How does a small helical protein grip a surface that is part β-sheet and part loop, where greasy side chains lie beside charged ones? Burying the first kind is usually favourable, while burying the second costs them their water. That is the problem posed by this site on a putative glyoxalase/bleomycin resistance protein/dioxygenase from Actinomycetes.

Target sequence: MSTITDIRTVGITTADQDKAIAFYRDTLGFDVRLDVDGPTRWIEVAPPGGGVSLALEAGDRPTGEISETGIRFTVPDAAAERDALSSGGVSVGELLRWPGVPPMFTFDDPDGNRFVIIEQAS

Starting minibinder, 83 residues: PSLEELESLVDIDKISVSEMIEKAIELARKLGYEKLAKYLEEEKHVELIRLAFGLLKEDYKKRGYKYISIFEIVKFVAKFVEQ

Modelled complex:
Amino acid sequence: MSTITDIRTVGITTADQDKAIAFYRDTLGFDVRLDVDGPTRWIEVAPPGGGVSLALEAGDRPTGEISETGIRFTVPDAAAERDALSSGGVSVGELLRWPGVPPMFTFDDPDGNRFVIIEQAS
Amino acid sequence: PSLEELESLVDIDKISVSEMIEKAIELARKLGYEKLAKYLEEEKHVELIRLAFGLLKEDYKKRGYKYISIFEIVKFVAKFVEQ
Repeated sequence: MSTITDIRTVGITTADQDKAIAFYRDTLGFDVRLDVDGPTRWIEVAPPGGGVSLALEAGDRPTGEISETGIRFTVPDAAAERDALSSGGVSVGELLRWPGVPPMFTFDDPDGNRFVIIEQAS
Repeated sequence: PSLEELESLVDIDKISVSEMIEKAIELARKLGYEKLAKYLEEEKHVELIRLAFGLLKEDYKKRGYKYISIFEIVKFVAKFVEQ
């Protein structure tokens, strides 16, 4: 019988950890929960009040390459979020608006990591 | 129901999301929805489309359907893509 209680952290790769921190903090409004020096720098970011964090792990990210992360964020209003991100210079996909499916779209971080935003109204 | 509607019914427990998308593309072309067929095939949309069809399949399952009409899905989605 498993004793696993949570997924605590999901890793994504960035070529520039400082640039990544600026994006998640300043553009997405995330908190920087951990930024610990050591043999490898360990950084975790998350939405305010959120449980699961993203680890911003140093590594190679070829320019122009898109990596589908499989990570999905929720927002209360997907259309409004898409407009805000687009106005802030974020690469966003078209807003998918199908009956029976929550509104959703993709966006890319500066390293080309691709995420989906899904609407979940409160 | 038309023959196309009957031929498009698939068992929700047996069809994969990839198969749903393939059938949707084929049916969109047969019905003349060329913008929709192209949209569903575009590489930049592939993962979002897979997610969308997966969520749609789960919504049908939660509502108790045993079969899914790909024809109805295509006509439904076409309203948003074909304008």

All structures and shifts in binding described here are computed, and none has been checked by experiment. Each mutant is made from the best binder so far, called the parent, and compared with it.

## Mutant 1: L51Q

Leu51 sits in binder helix 4. The starting design cannot be placed reliably on the target, so its contacts are unknown. Does L51Q favour binding or disfavour it?

Prediction: Disfavours it, and the parent stays. The mutant's placement is also uncertain, leaving no contacts to explain the result.

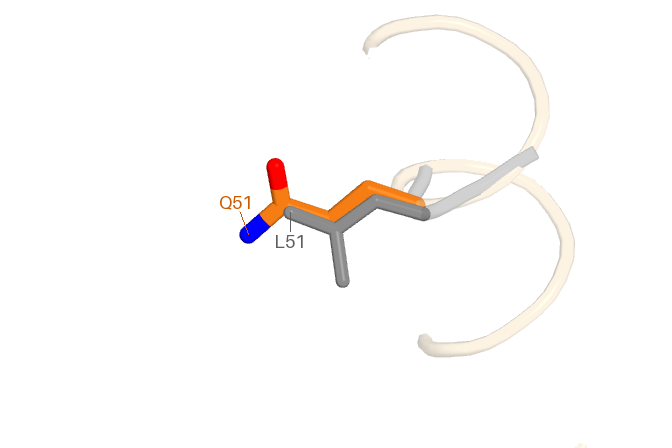
L51Q, with the parent laid onto the mutant's pose: the old side chain is gray, the new one orange, and no target residue (blue elsewhere) is near enough to draw. Only one of the repeated predictions is pictured each time, with dashes for its possible hydrogen bonds; the text counts only contacts that most of the models share.

## Mutant 2: L55Y

Leu55, a turn further along helix 4, also has no known partners. Would L55Y bind better or worse than the parent?

Prediction: Better, and L55Y is carried forward. The binder now takes a definite position, with its Tyr55 against target Val101, Pro102 and Met104. The broad ring probably covers this nonpolar patch more fully than leucine can.

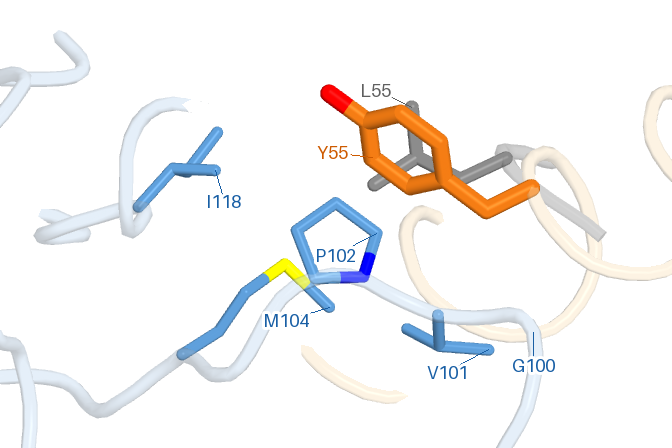
L55Y beside target Val101, Pro102, Met104 and Ile118.

## Mutant 3: F53M

Phe53 in binder helix 4 rests against target Trp98. Is F53M better, worse or a tie?

Prediction: Worse, so Phe53 stays. The complex loses its defined arrangement. Flexible methionine may be a poor substitute for a rigid ring next to tryptophan.

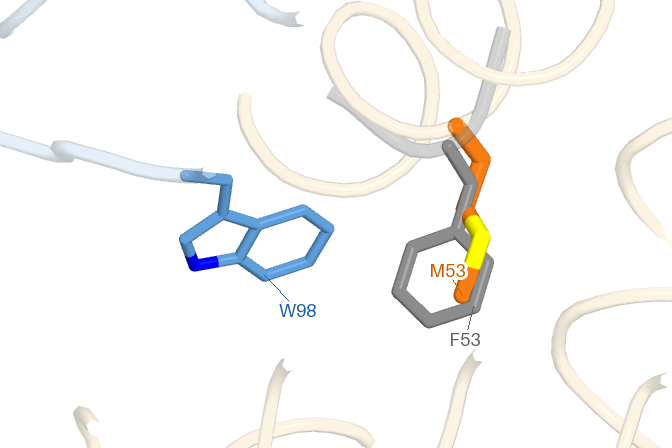
F53M beside target Trp98.

## Mutant 4: A52D

Ala52 in binder helix 4 touches target Leu96 and Trp98. Does A52D favour binding or disfavour it?

Prediction: Disfavours it, and the change is dropped. No reliable binding mode emerges, probably because a carboxylate would shed water here without finding a compensating charge.

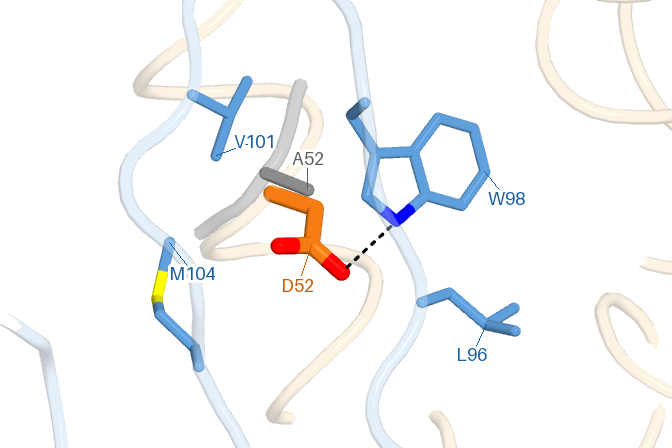
A52D among target Leu96, Trp98, Val101 and Met104.

## Mutant 5: L56D

Leu56 in binder helix 4 lies against Trp98 and Val101 of a target loop. If you ordered L56D, should you expect better or worse binding than the parent's?

Prediction: Far worse, so Leu56 stays. The binder can no longer be placed with confidence. Aspartate likely removes a hydrophobic contact and puts a charge in its place.

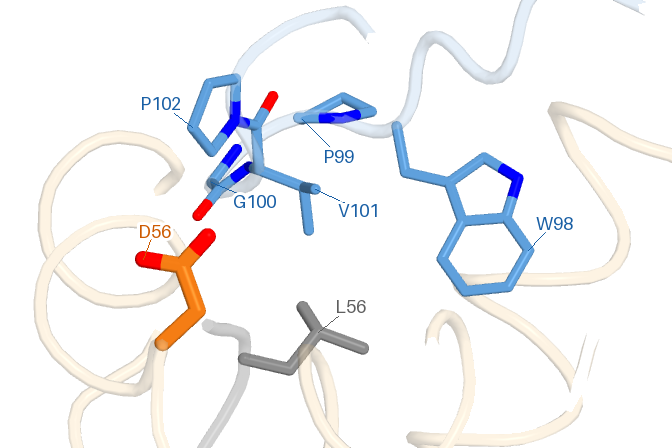
L56D laid onto the parent's pose, by the target loop from Trp98 to Pro102.

## Mutant 6: F76N

Phe76 in binder helix 5 touches target Pro99. Which tag fits F76N: better, worse or tie?

Prediction: Better, and F76N joins the parent. Asn76 has no lasting contact with the target, but binder Tyr39 now meets target Trp98, and binder Ala52 reaches target Val101. Removing the bulky ring may let the loop settle against the other helices.

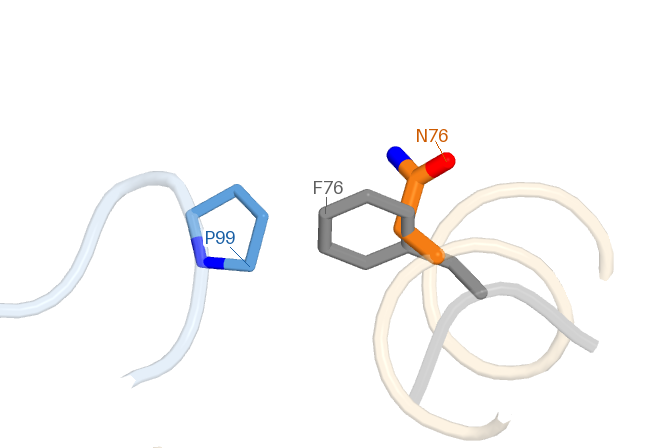
F76N near target Pro99.

## Mutant 7: L56S

Binder Leu56 now touches target Trp98, Gly100 and Val101. Does L56S help binding or hurt it?

Prediction: Hurts it badly, and the parent stands. The mutant has no dependable position on the target. Since serine is uncharged, the loss of leucine's nonpolar bulk seems enough to do the damage.

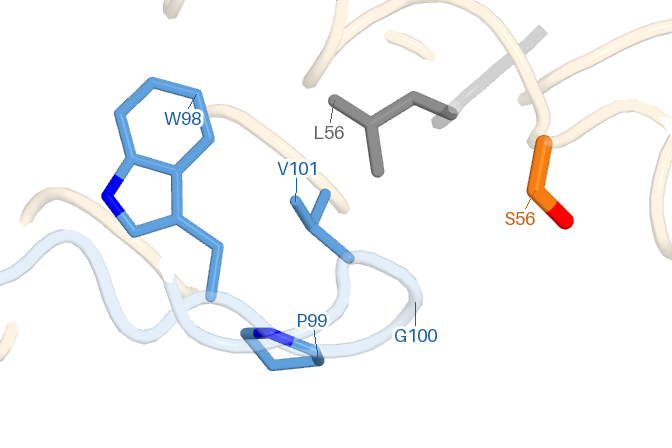
L56S laid onto the parent's pose, by target Trp98, Pro99, Gly100 and Val101.

## Mutant 8: L56R/F80Y

Binder Leu56 has those same partners, while Phe80 in helix 5 contacts target Pro99. Would L56R/F80Y bind better or worse than the parent?

Prediction: Worse, and neither change is kept. Arg56 hydrogen-bonds to the backbone of target Pro99, Tyr80 still leans on that proline, and binder Glu47 loses touch with target Glu68. The hydrogen bond probably fails to repay leucine's lost packing, though the two changes are not tested separately.

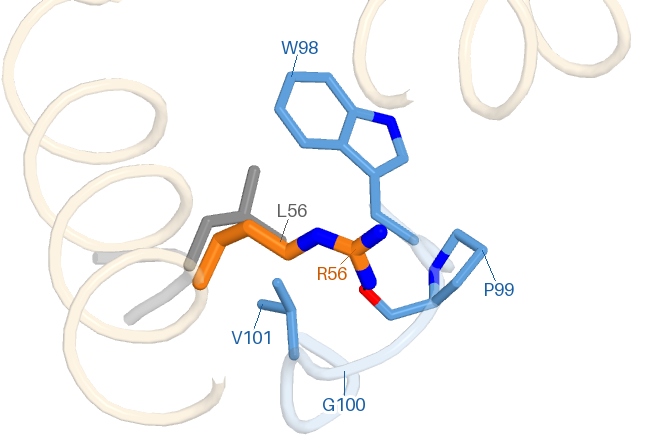
L56R beside target Trp98, Pro99, Gly100 and Val101.

## Mutant 9: A52K

Binder Ala52 is tucked against target Leu96, Trp98 and Val101. Is A52K better, worse or a tie?

Prediction: Worse, so alanine stays. Lys52 hydrogen-bonds to the backbone of target Leu96 and touches target Trp98, Val101 and Met104. Leu96 gains contact with binder Tyr39 but loses binder Leu48. The long, charged side chain may disturb a snug nonpolar fit despite its new contacts.

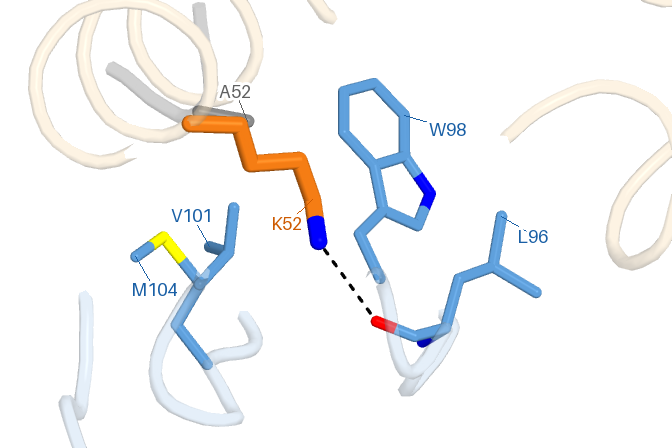
A52K among target Leu96, Trp98, Val101 and Met104.

## Mutant 10: L40G

Leu40 reaches target Trp98 from binder helix 3. Does L40G favour binding or disfavour it?

Prediction: Disfavours it, and Leu40 remains. Gly40 makes no consistent target contact, and binder Ala52 parts from target Val101. Glycine likely removes support for the tryptophan and may also loosen the helix.

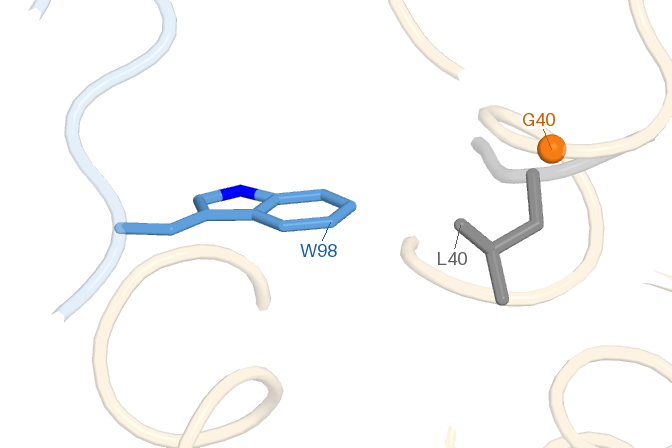
L40G near target Trp98.

## Mutant 11: E47S

Glu47 in binder helix 4 lies against target Glu68. If you ordered E47S, should you expect better or worse binding?

Prediction: Neither; it is about the same, and the parent keeps Glu47. Ser47 hydrogen-bonds to target Glu68, and binder Leu51 picks up target Ile118. These contacts look helpful and do not explain the tie.

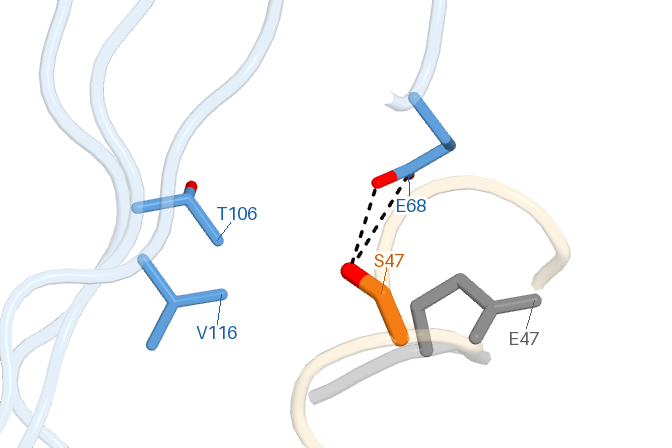
E47S with target Glu68, Thr106 and Val116.

## Mutant 12: Y39F

Tyr39 in binder helix 3 contacts target Trp98. Which tag fits Y39F: better, worse or tie?

Prediction: Tie, so Tyr39 stays. Phe39 meets the same tryptophan, suggesting that the hydroxyl contributes little.

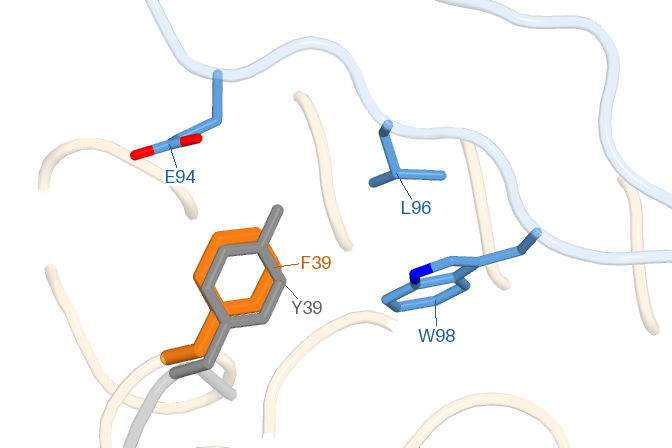
Y39F with target Glu94, Leu96 and Trp98.

## Mutant 13: V46S/F80V

Val46, in a binder loop, has no regular partner on the target, while binder Phe80 touches target Pro99. Does V46S/F80V favour binding or disfavour it?

Prediction: Favours it, and both changes go forward. Ser46 also lacks a steady partner, and Val80 keeps the proline contact. Binder Glu47 and Leu48 gain target Val116, although Glu47 now sits close to the like charge of target Glu68 and binder Ile49 leaves target Trp98. The binder seems to shift its seating, but neither change can be credited alone.

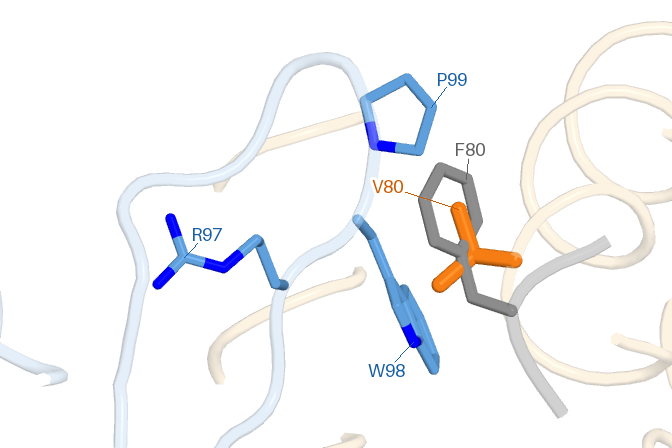
F80V beside target Arg97, Trp98 and Pro99.

## Mutant 14: A52N/V77K

Binder Ala52 touches target Leu96, Trp98 and Val101, and Val77 in helix 5 meets the same tryptophan. Would A52N/V77K bind better or worse than the parent?

Prediction: Far worse, and both changes are discarded. No trustworthy arrangement of the complex remains. Polar groups probably spoil the nonpolar surroundings of target Trp98, though either change or both could be responsible.

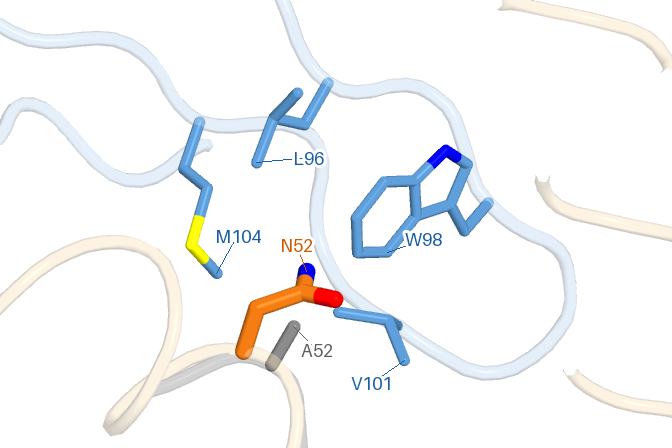
A52N among target Leu96, Trp98, Val101 and Met104.

## Mutant 15: V77L

V77L lengthens binder Val77, which contacts target Trp98, while keeping it nonpolar. Is this mutant better, worse or a tie?

Prediction: Worse, so valine stays. Leu77 still touches the tryptophan, but binder Tyr55 loses the contact it has in the parent with target Ile118. The extra bulk may nudge the binder enough to loosen packing elsewhere.

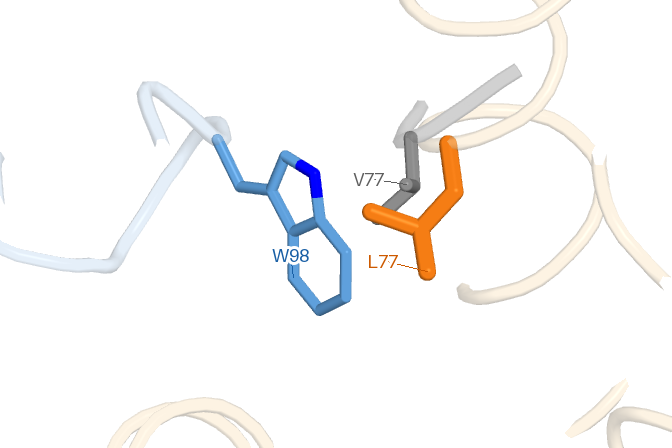
V77L beside target Trp98.

## Mutant 16: E47S

With V46S/F80V in the parent, binder Glu47 touches target Val116 and Glu68, and the two carboxylates lie close together. Does E47S favour binding or disfavour it?

Prediction: Favours it, and E47S is kept. Ser47 hydrogen-bonds to target Glu68 through both backbone and side chain. Binder Ile49 regains target Trp98 and binder Leu51 reaches target Ile118, while binder Tyr39 and Leu48 lose target Trp98 and Val116, respectively. The same change ties in mutant 11, plausibly because that parent has less charge repulsion to relieve.

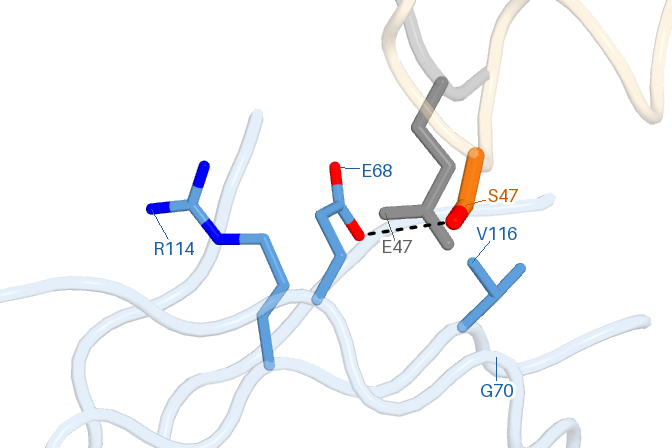
E47S with target Glu68, Gly70, Arg114 and Val116.

## Mutant 17: L51D/Y55F

Binder Leu51 lies against target Arg72, Met104 and Ile118, and binder Tyr55 covers target Val101, Pro102, Met104 and Ile118. If you ordered L51D/Y55F, should you expect better or worse binding?

Prediction: Better, and both changes are kept. Asp51 forms a salt bridge with target Arg72 and still touches Met104, while Phe55 retains the tyrosine's partners. Charge pairing is a plausible source of the gain, and one that the neutral glutamine of mutant 1 cannot offer. However, that mutant has a different parent, and Y55F may contribute here too.

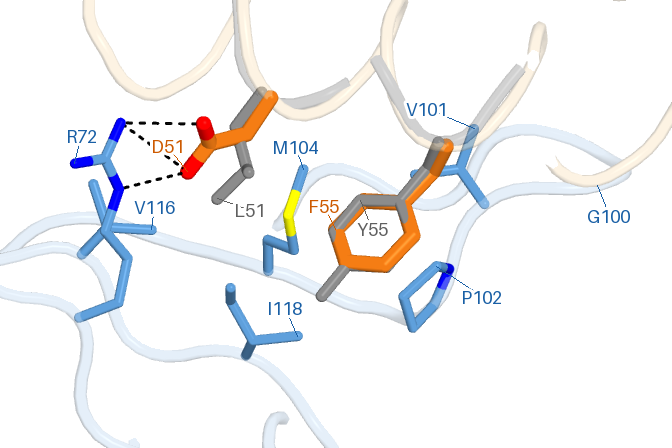
L51D/Y55F with target Arg72, Val101, Pro102, Met104 and Ile118.

## What this target wants

The best design carries V46S/E47S/L51D/L55F/F76N/F80V. It is predicted to bind far better than the start, with a confidently modelled interface.

Its sequence: PSLEELESLVDIDKISVSEMIEKAIELARKLGYEKLAKYLEEEKHSSLIRDAFGFLKEDYKKRGYKYISIFEIVKNVAKVVEQ

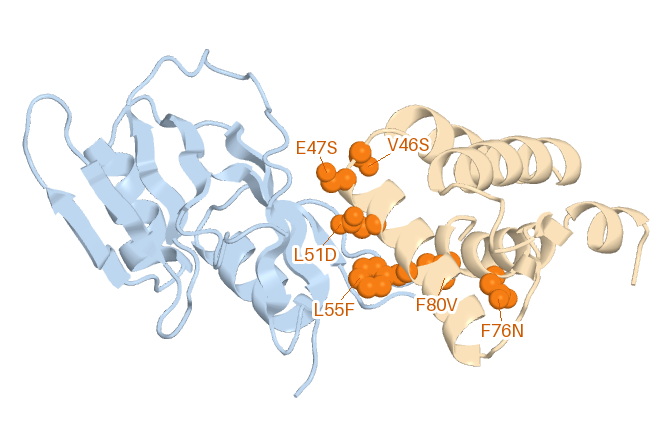
The final complex, with the target pale blue, the binder pale orange and side chains that differ from the start as orange spheres.

The predictions favour a binder whose helix 4 carries most of the interface, with helices 3 and 5 helping to surround target Trp98. Binder Leu40, Ile49, Ala52, Phe53, Leu56 and Val77 all meet that tryptophan. Shape appears to matter as well as greasiness: among the residues tried, the preferences are leucine at 40 and 56, a small alanine at 52, a ring at 53 and valine at 77. Alongside them, an aromatic residue at binder position 55 covers target Val101, Pro102, Met104 and Ile118, and binder Leu48 lies on target Leu96, Met104, Phe105 and Thr106.

At the charged part of the site, the predictions favour complementary partners: serine at binder position 47 for target Glu68, and aspartate at 51, tested only with Y55F, for target Arg72. They also favour less bulk near target Pro99, at binder position 76 and perhaps 80. They argue against polar or charged residues at 52 and 56, against trimming or crowding the side chains around the target's tryptophan, and against holding a negative charge close to target Glu68.